Biochemist: This site on a peptidyl-prolyl cis-trans isomerase mixes charged loops with greasy side chains, so a binder must repay the cost of stripping water from polar groups. Ours is a nanobody, numbered sequentially rather than by an antibody scheme.

Target: MGKENMKGGKNTGSSADGGKKGKDTSGGSGYTKVKVRHILCEKLSRALEALEKIKAGESFANVARDYSEDKARSGGDLGWVTRGAMVGEFSEKAFALPKGGMTQEPVKTKFGYHIIFVEDKQ

Starting nanobody: QVQLVESGGGLVQPGGSLRLSCAASGFTFSRYVMSWVRQAPGEGFEWVSSILLSGSVYDGDSAKGRFTTSRDDAKNTLYLQMSNLQPEDTGVYYCATGSPALPPDQYDSWGQGTQVTVSS

Predicted structure:
Amino acid sequence: MGKENMKGGKNTGSSADGGKKGKDTSGGSGYTKVKVRHILCEKLSRALEALEKIKAGESFANVARDYSEDKARSGGDLGWVTRGAMVGEFSEKAFALPKGGMTQEPVKTKFGYHIIFVEDKQ
Amino acid sequence: QVQLVESGGGLVQPGGSLRLSCAASGFTFSRYVMSWVRQAPGEGFEWVSSILLSGSVYDGDSAKGRFTTSRDDAKNTLYLQMSNLQPEDTGVYYCATGSPALPPDQYDSWGQGTQVTVSS
């Protein structure tokens, strides 16, 4: 089955300056988990259409049901995921978002294009 | 209630072929991304392929050019046709559901696996 990875204290990022802006290479935010939803589309045009509907006021979950190749029935819900658990570009974009934030452009992975929404961070 | 049952494994010589099947029940098969994952003795899980709701197939490096993944939604069955098998393909092959945005060890449901052994 899966395994649990629990970490206590850390040296990385303990001296981080929370006031600086810009994306650091690693550990800059200090968050270890994000609660995320996503919409996966194989084609860019479909992902852009989904993104426009959300920007126009449709709920992320409803657009996911209509557009997503993944987790559509659950409104795109991936639950709580750790930084190392997601595919690279997805993970980097997800952890860069604030709580309540969403990607403003589709994120490319091997499987197509993702729109990512961060519900919460820890 | 979700059940995934793999079959079709066995012993083959290098260069041989096998066709694996995964019978699914307990969920609406056609609405889920399905994946093949393998594990060689003493190693972690290796993603083999995923097939999306559209029927589009995405292959891992080990599968490209040799393995073909398909699904039959009317029969709730996922297939893996393997050809030109080599000893490094030896392992347990699992059928699983889960998001392709996550690594295999976080997939939602797994079958018990079917053994494939490639040996001269």

Structural biologist: Every structure and effect here is computed, not measured. Mutations are the nanobody's; the residues they contact are the target's.

Biochemist: Take arginine 31 to isoleucine and leucine 53 to isoleucine. Arg31 lies against target Arg73; Leu53 touches and hydrogen-bonds Glu69. Is that likely to hurt?

Structural biologist: No, it should help, and this becomes the incumbent. Both keep their packing, though the Glu69 bond goes. Removing charge repulsion plausibly explains the gain, but neither mutation is isolated.

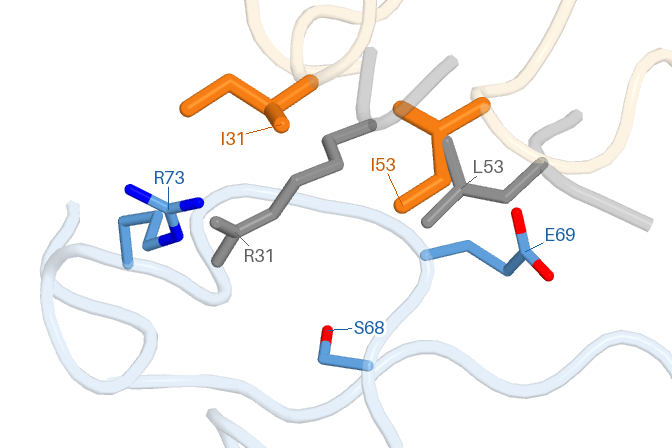
Arginine 31 and leucine 53 to isoleucine near Arg73 and Glu69, with old side chains gray, new ones orange and target residues blue. In every panel, a dashed line is a polar contact in that particular model; the text counts only contacts that most of the models share.

Biochemist: Consider valine 33 to arginine, isoleucine 53 to leucine, tyrosine 58 to phenylalanine and glutamine 106 to proline. Val33 grazes Glu69 and Asp70, Ile53 touches Glu69, Tyr58 bonds Glu42 and meets Lys110 and Phe111, and Gln106 touches Ala85. A tighter hold?

Structural biologist: Seemingly not; the predicted grip loosens greatly. No reliable pose emerges to identify a culprit.

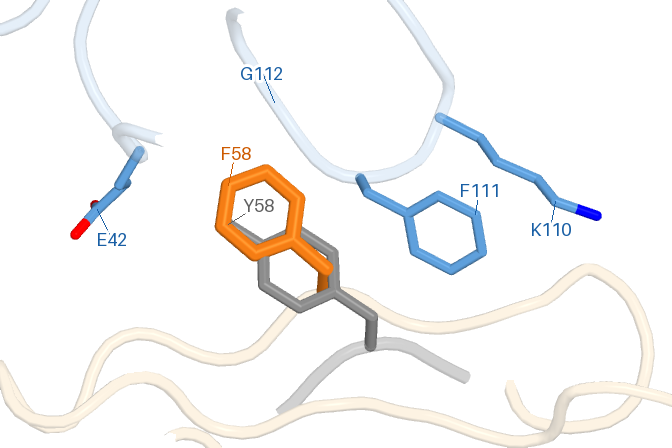
Tyrosine 58 to phenylalanine near Glu42 and Phe111.

Biochemist: Is isoleucine 53 to histidine, serine 56 to glycine, proline 100 to leucine and glutamine 106 to tryptophan an upgrade? Respectively, they contact Glu69, Glu42, Asp70 with Phe111, and Ala85.

Structural biologist: No, a large predicted downgrade, with placement too uncertain to interpret.

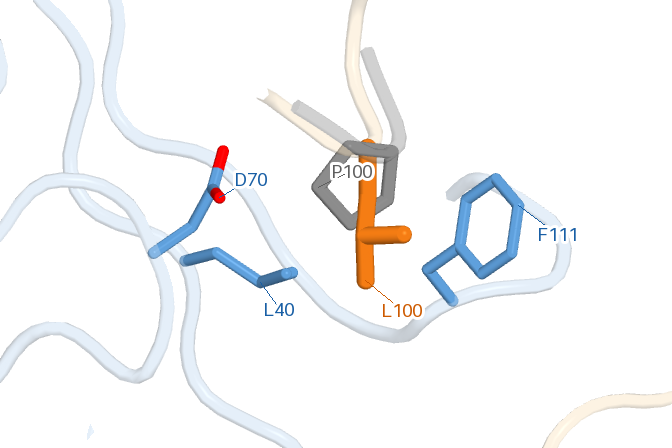
Proline 100 to leucine near Asp70 and Phe111.

Biochemist: Would serine 56 to asparagine and tyrosine 58 to asparagine hurt? Both currently hydrogen-bond Glu42.

Structural biologist: Yes, likely. The pose shifts and both bonds vanish, although Asn58 bonds Lys110's backbone. The carboxylate probably favors those hydroxyls.

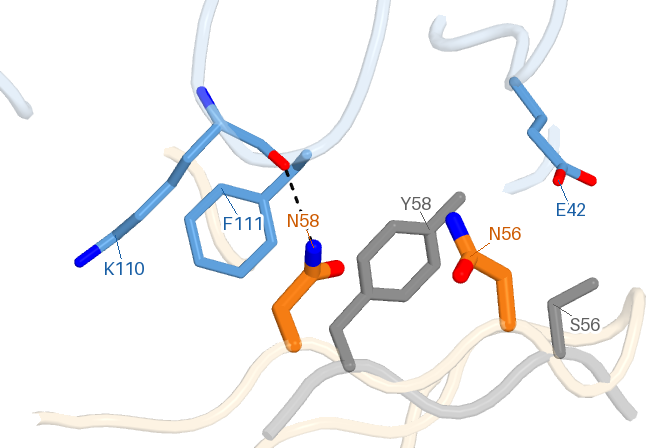
Serine 56 and tyrosine 58 to asparagine near Glu42 and Lys110.

Biochemist: Ile31 rests on Arg73. Does isoleucine 31 to aspartate hold tighter?

Structural biologist: Seemingly yes, in the model, making it the incumbent. Asp31 keeps the packing and adds a salt bridge, suggesting that complementary charge helps.

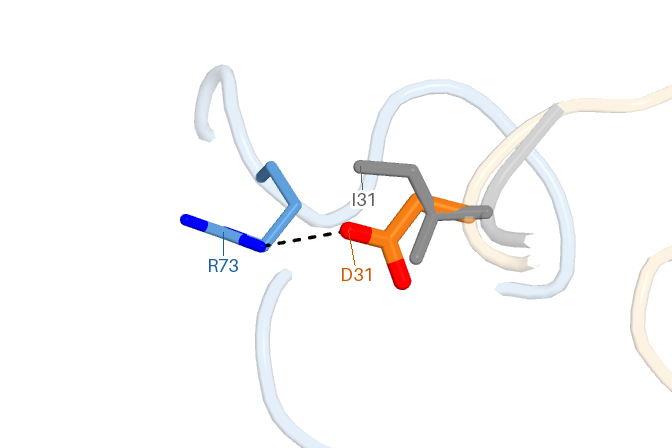
Isoleucine 31 to aspartate beside Arg73.

Biochemist: Gly98 brushes Asp70. Is glycine 98 to proline an upgrade?

Structural biologist: No, a steep predicted downgrade, without a dependable pose. Proline may forbid a backbone shape that the CDR3 loop needs.

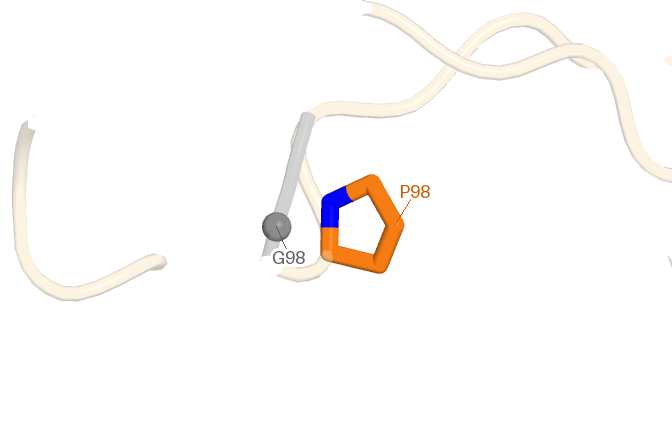
Glycine 98 to proline, overlaid on the earlier pose.

Biochemist: Would tyrosine 58 to leucine with aspartate 108 to glutamine hurt? Tyr58 bonds Glu42; Asp108 salt-bridges Lys71.

Structural biologist: Yes, likely badly. The docking is unresolved; losing the hydroxyl, ring or charge could each matter.

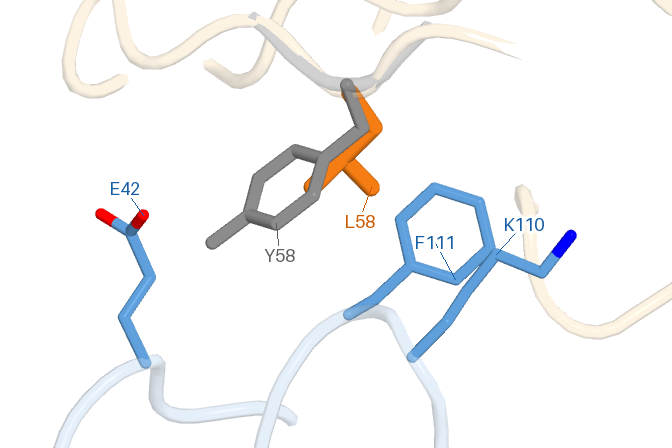
Tyrosine 58 to leucine, overlaid on the earlier pose near Glu42 and Phe111.

Biochemist: Pro103 sits on Ala85. Does proline 103 to arginine grip more tightly?

Structural biologist: Seemingly yes, by a large predicted margin; it takes over as incumbent. Arg103 bonds Gly84's backbone and pairs main chains with Ala85. Proline lacks an amide hydrogen, so the gain may owe much to the backbone.

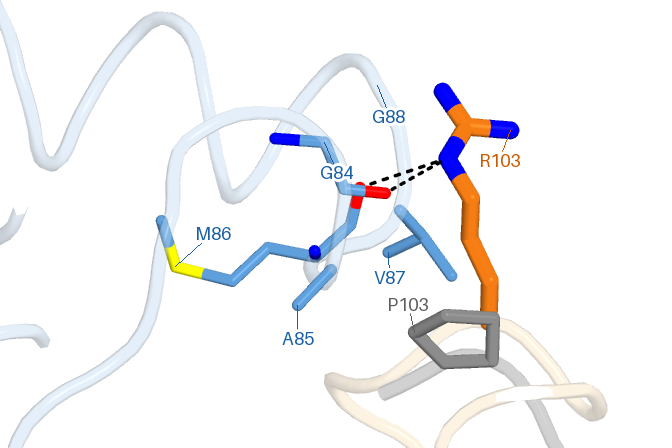
Proline 103 to arginine near Gly84 and Ala85.

Biochemist: Is threonine 28 to aspartate, isoleucine 53 to leucine, valine 57 to threonine and glutamine 106 to asparagine an upgrade? Thr28 and Val57 lack steady contacts; Ile53 touches Glu69, and Gln106 Ala85.

Structural biologist: Yes, a predicted upgrade, and the new incumbent. The pose shifts: Asp28 takes over the Arg73 salt bridge, Asp31 bonds the backbone of Lys71 and Ala72, and Leu53 pairs main chains with Glu69. Thr57 stays uninvolved and Asn106 keeps Ala85. The richer network probably helps, but no single mutation can be credited.

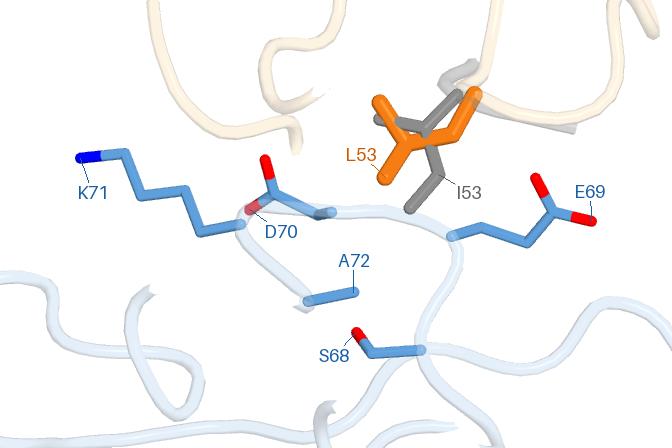
Isoleucine 53 to leucine near Glu69 and Asp70, with the old binder overlaid on the new pose.

Biochemist: Would asparagine 106 to glutamine, against Ala85, hurt?

Structural biologist: No, the interaction probably stays the same, so Asn106 remains. Either amide reaches Ala85.

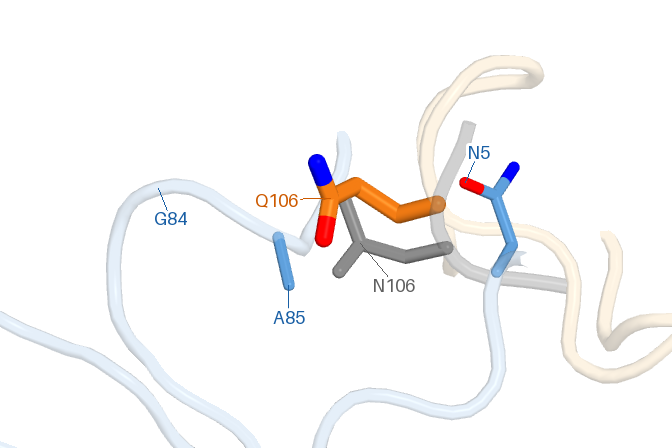
Asparagine 106 to glutamine near Ala85.

Biochemist: Asp105 has no lasting partner. Does aspartate 105 to serine tighten the hold?

Structural biologist: Seemingly not; the modelled grip is similar, and the incumbent stands. Serine finds no partner either.

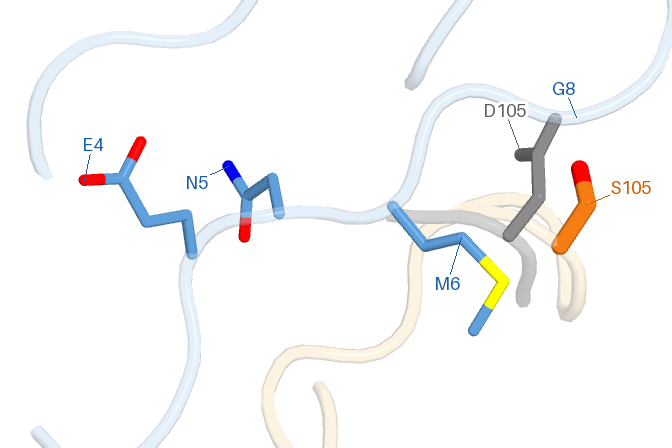
Aspartate 105 to serine near Glu4 and Asn5.

Biochemist: Is serine 99 to threonine with proline 100 to serine an upgrade? Ser99 bonds His38 and Asp70; Pro100 nestles against Leu40, Asp70 and Phe111.

Structural biologist: No, a predicted downgrade. Thr99 loses both bonds and Ser100 retains only Phe111, suggesting a poorer fit.

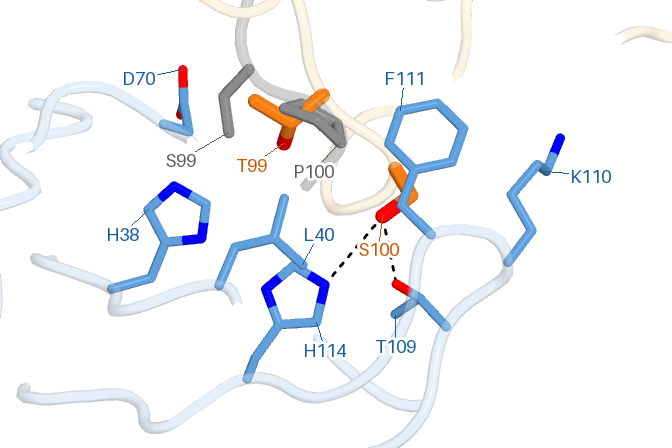
Serine 99 to threonine and proline 100 to serine near His38, Asp70 and Phe111.

Biochemist: Asp31 hydrogen-bonds along target Lys71 to Ser74. Would aspartate 31 to serine hurt?

Structural biologist: Yes, likely. Ser31 engages only Arg73, and Leu53 loses its main-chain pairing. The carboxylate apparently organizes a network that one hydroxyl cannot.

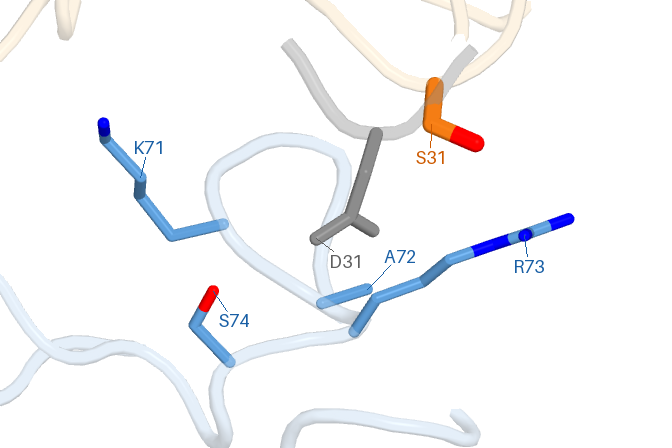
Aspartate 31 to serine near Lys71, Arg73 and Ser74.

Biochemist: Take tyrosine 32 to leucine, leucine 53 to isoleucine, tyrosine 58 to tryptophan and alanine 101 to leucine. Tyr32 touches Lys71, Leu53 bonds Glu69, Tyr58 bonds Glu42, and Ala101 bonds Val87 beside Phe90. A tighter hold?

Structural biologist: Seemingly not; the predicted grip is far looser. Leu101 gains packing on His38, Phe111 and His114, but the pose shifts and the other three lose those interactions, which probably outweighs it.

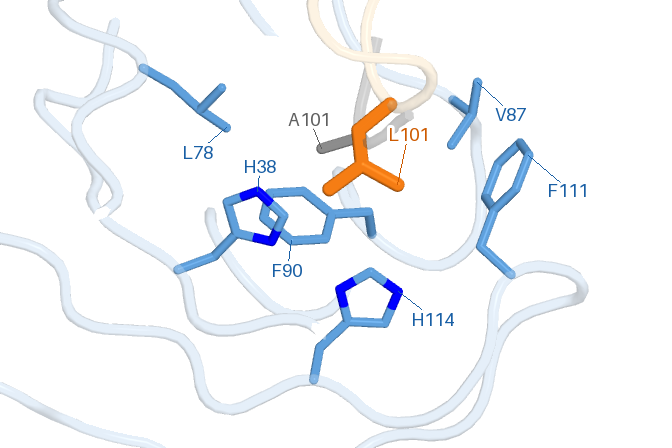
Alanine 101 to leucine near His38, Phe90 and His114.

Biochemist: Is alanine 101 to tyrosine alone, at that Val87 and Phe90 contact, an upgrade?

Structural biologist: No, a predicted downgrade. The ring reaches Leu78 and Val81, but Ser99 loses His38 and Asp108 loses Lys71. Bulk may displace the loop.

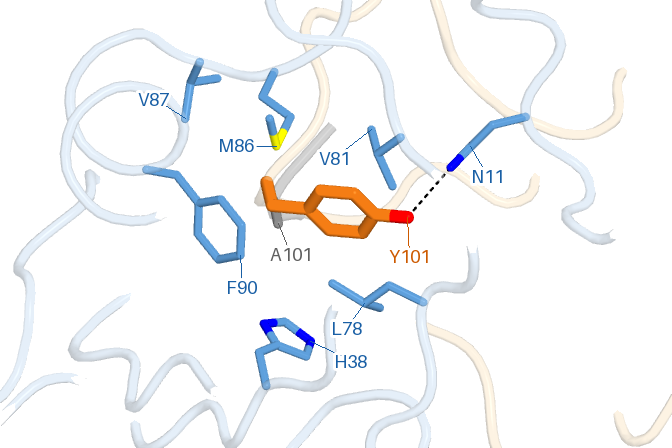
Alanine 101 to tyrosine near Leu78, Val81 and Phe90.

Biochemist: Would tyrosine 32 to serine, leucine 52 to tyrosine, leucine 53 to serine and leucine 102 to asparagine hurt? Tyr32 meets Lys71, Leu52 Glu42 and Glu69, and Leu53 Glu69 and Asp70; Leu102 skims Val81 and Ala85 to Val87.

Structural biologist: Yes, likely severely. Without a credible pose, the cause stays open.

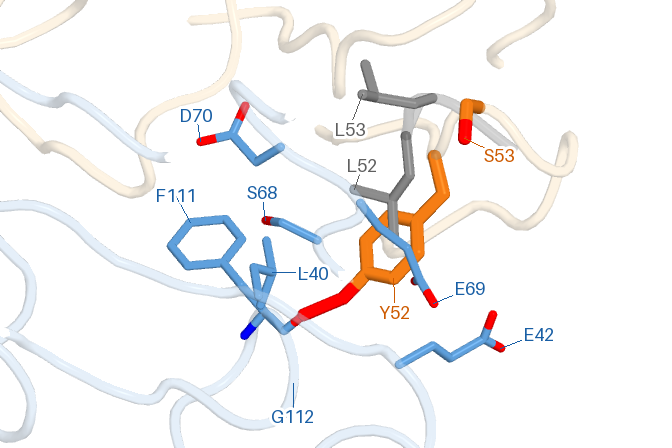
Leucine 52 to tyrosine and leucine 53 to serine near Glu42 and Glu69.

Biochemist: Consider aspartate 31 to serine, leucine 52 to isoleucine, arginine 103 to leucine and aspartate 105 to glutamate. Asp31 holds the Lys71 loop, Leu52 spans Glu42 and Glu69, Arg103 lines Ala85 to Val87, and Asp105 is free. A firmer grip?

Structural biologist: Seemingly not; the modelled grip loosens. Ile52 and Leu103 preserve their contacts and Glu105 stays free. Ser31 forfeits the loop bonds and could explain the loss, since it fares worse alone too.

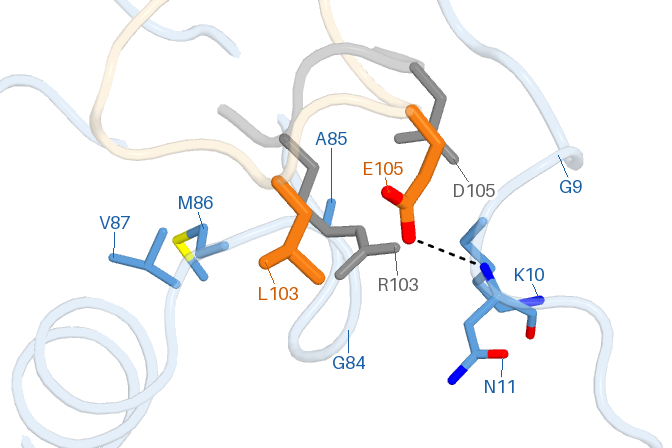
Arginine 103 to leucine and aspartate 105 to glutamate, with Ala85 to Val87.

Biochemist: Is valine 33 to lysine, leucine 52 to histidine, tyrosine 58 to tryptophan and arginine 103 to methionine an upgrade? Respectively, they contact Asp70, Glu42 with Glu69, Glu42 with Phe111, and Ala85 to Val87.

Structural biologist: No, a large predicted downgrade. Met103 keeps its contacts and His52 bonds Glu69, but the pose shifts: Lys33 leaves Asp70, Trp58 leaves Glu42, and Asp31 loses its bonds to Lys71 and Ala72. Those losses probably dominate.

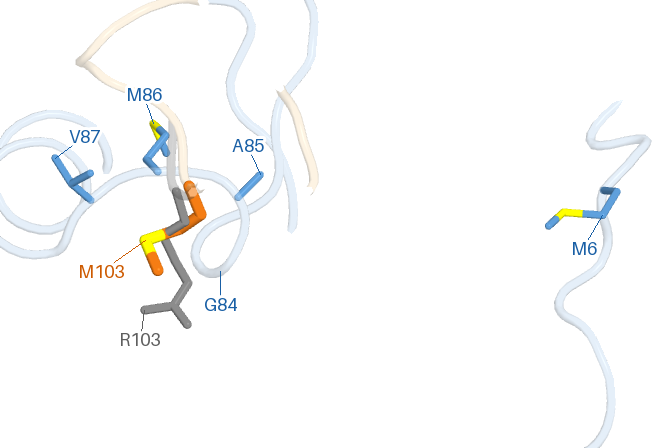
Arginine 103 to methionine near Ala85 to Val87.

Biochemist: Which design comes out best?

Structural biologist: The incumbent carrying Asp28, Asp31, Thr57, Arg103 and Asn106, with Leu53 restored. Its predicted interface is confident and far better than the starting one.

Final nanobody: QVQLVESGGGLVQPGGSLRLSCAASGFDFSDYVMSWVRQAPGEGFEWVSSILLSGSTYDGDSAKGRFTTSRDDAKNTLYLQMSNLQPEDTGVYYCATGSPALRPDNYDSWGQGTQVTVSS

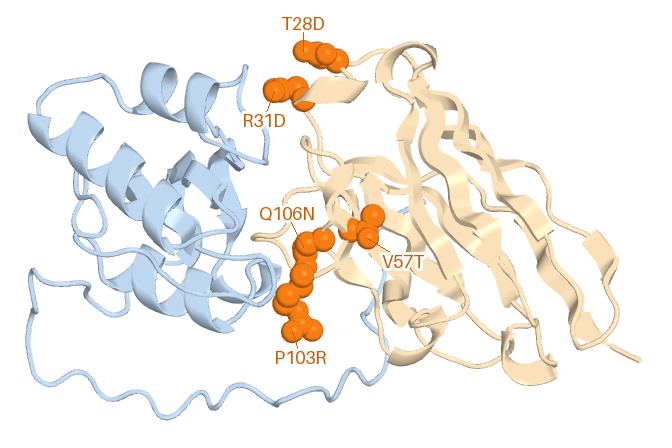
The final complex, with target pale blue, nanobody pale orange and changed side chains as orange spheres.

Biochemist: What does this target want?

Structural biologist: The predictions favor aspartates at nanobody positions 28 and 31, facing the target's Lys71 to Ser74 loop, and a backbone free to bond Ala85 at 103, where arginine does well. They favor keeping hydroxyls at 56 and 58 for Glu42, Leu53 against Glu69, Asp108 for Lys71, and compact Ser99, Pro100 and Ala101 by His38, Phe111 and Phe90, though most of these change only in combination. Positions 105 and 106 look tolerant. The predictions discourage proline at 98 or 103, serine and probably positive charge at 31, and bulk at 101 that gains packing at the expense of neighboring polar bonds.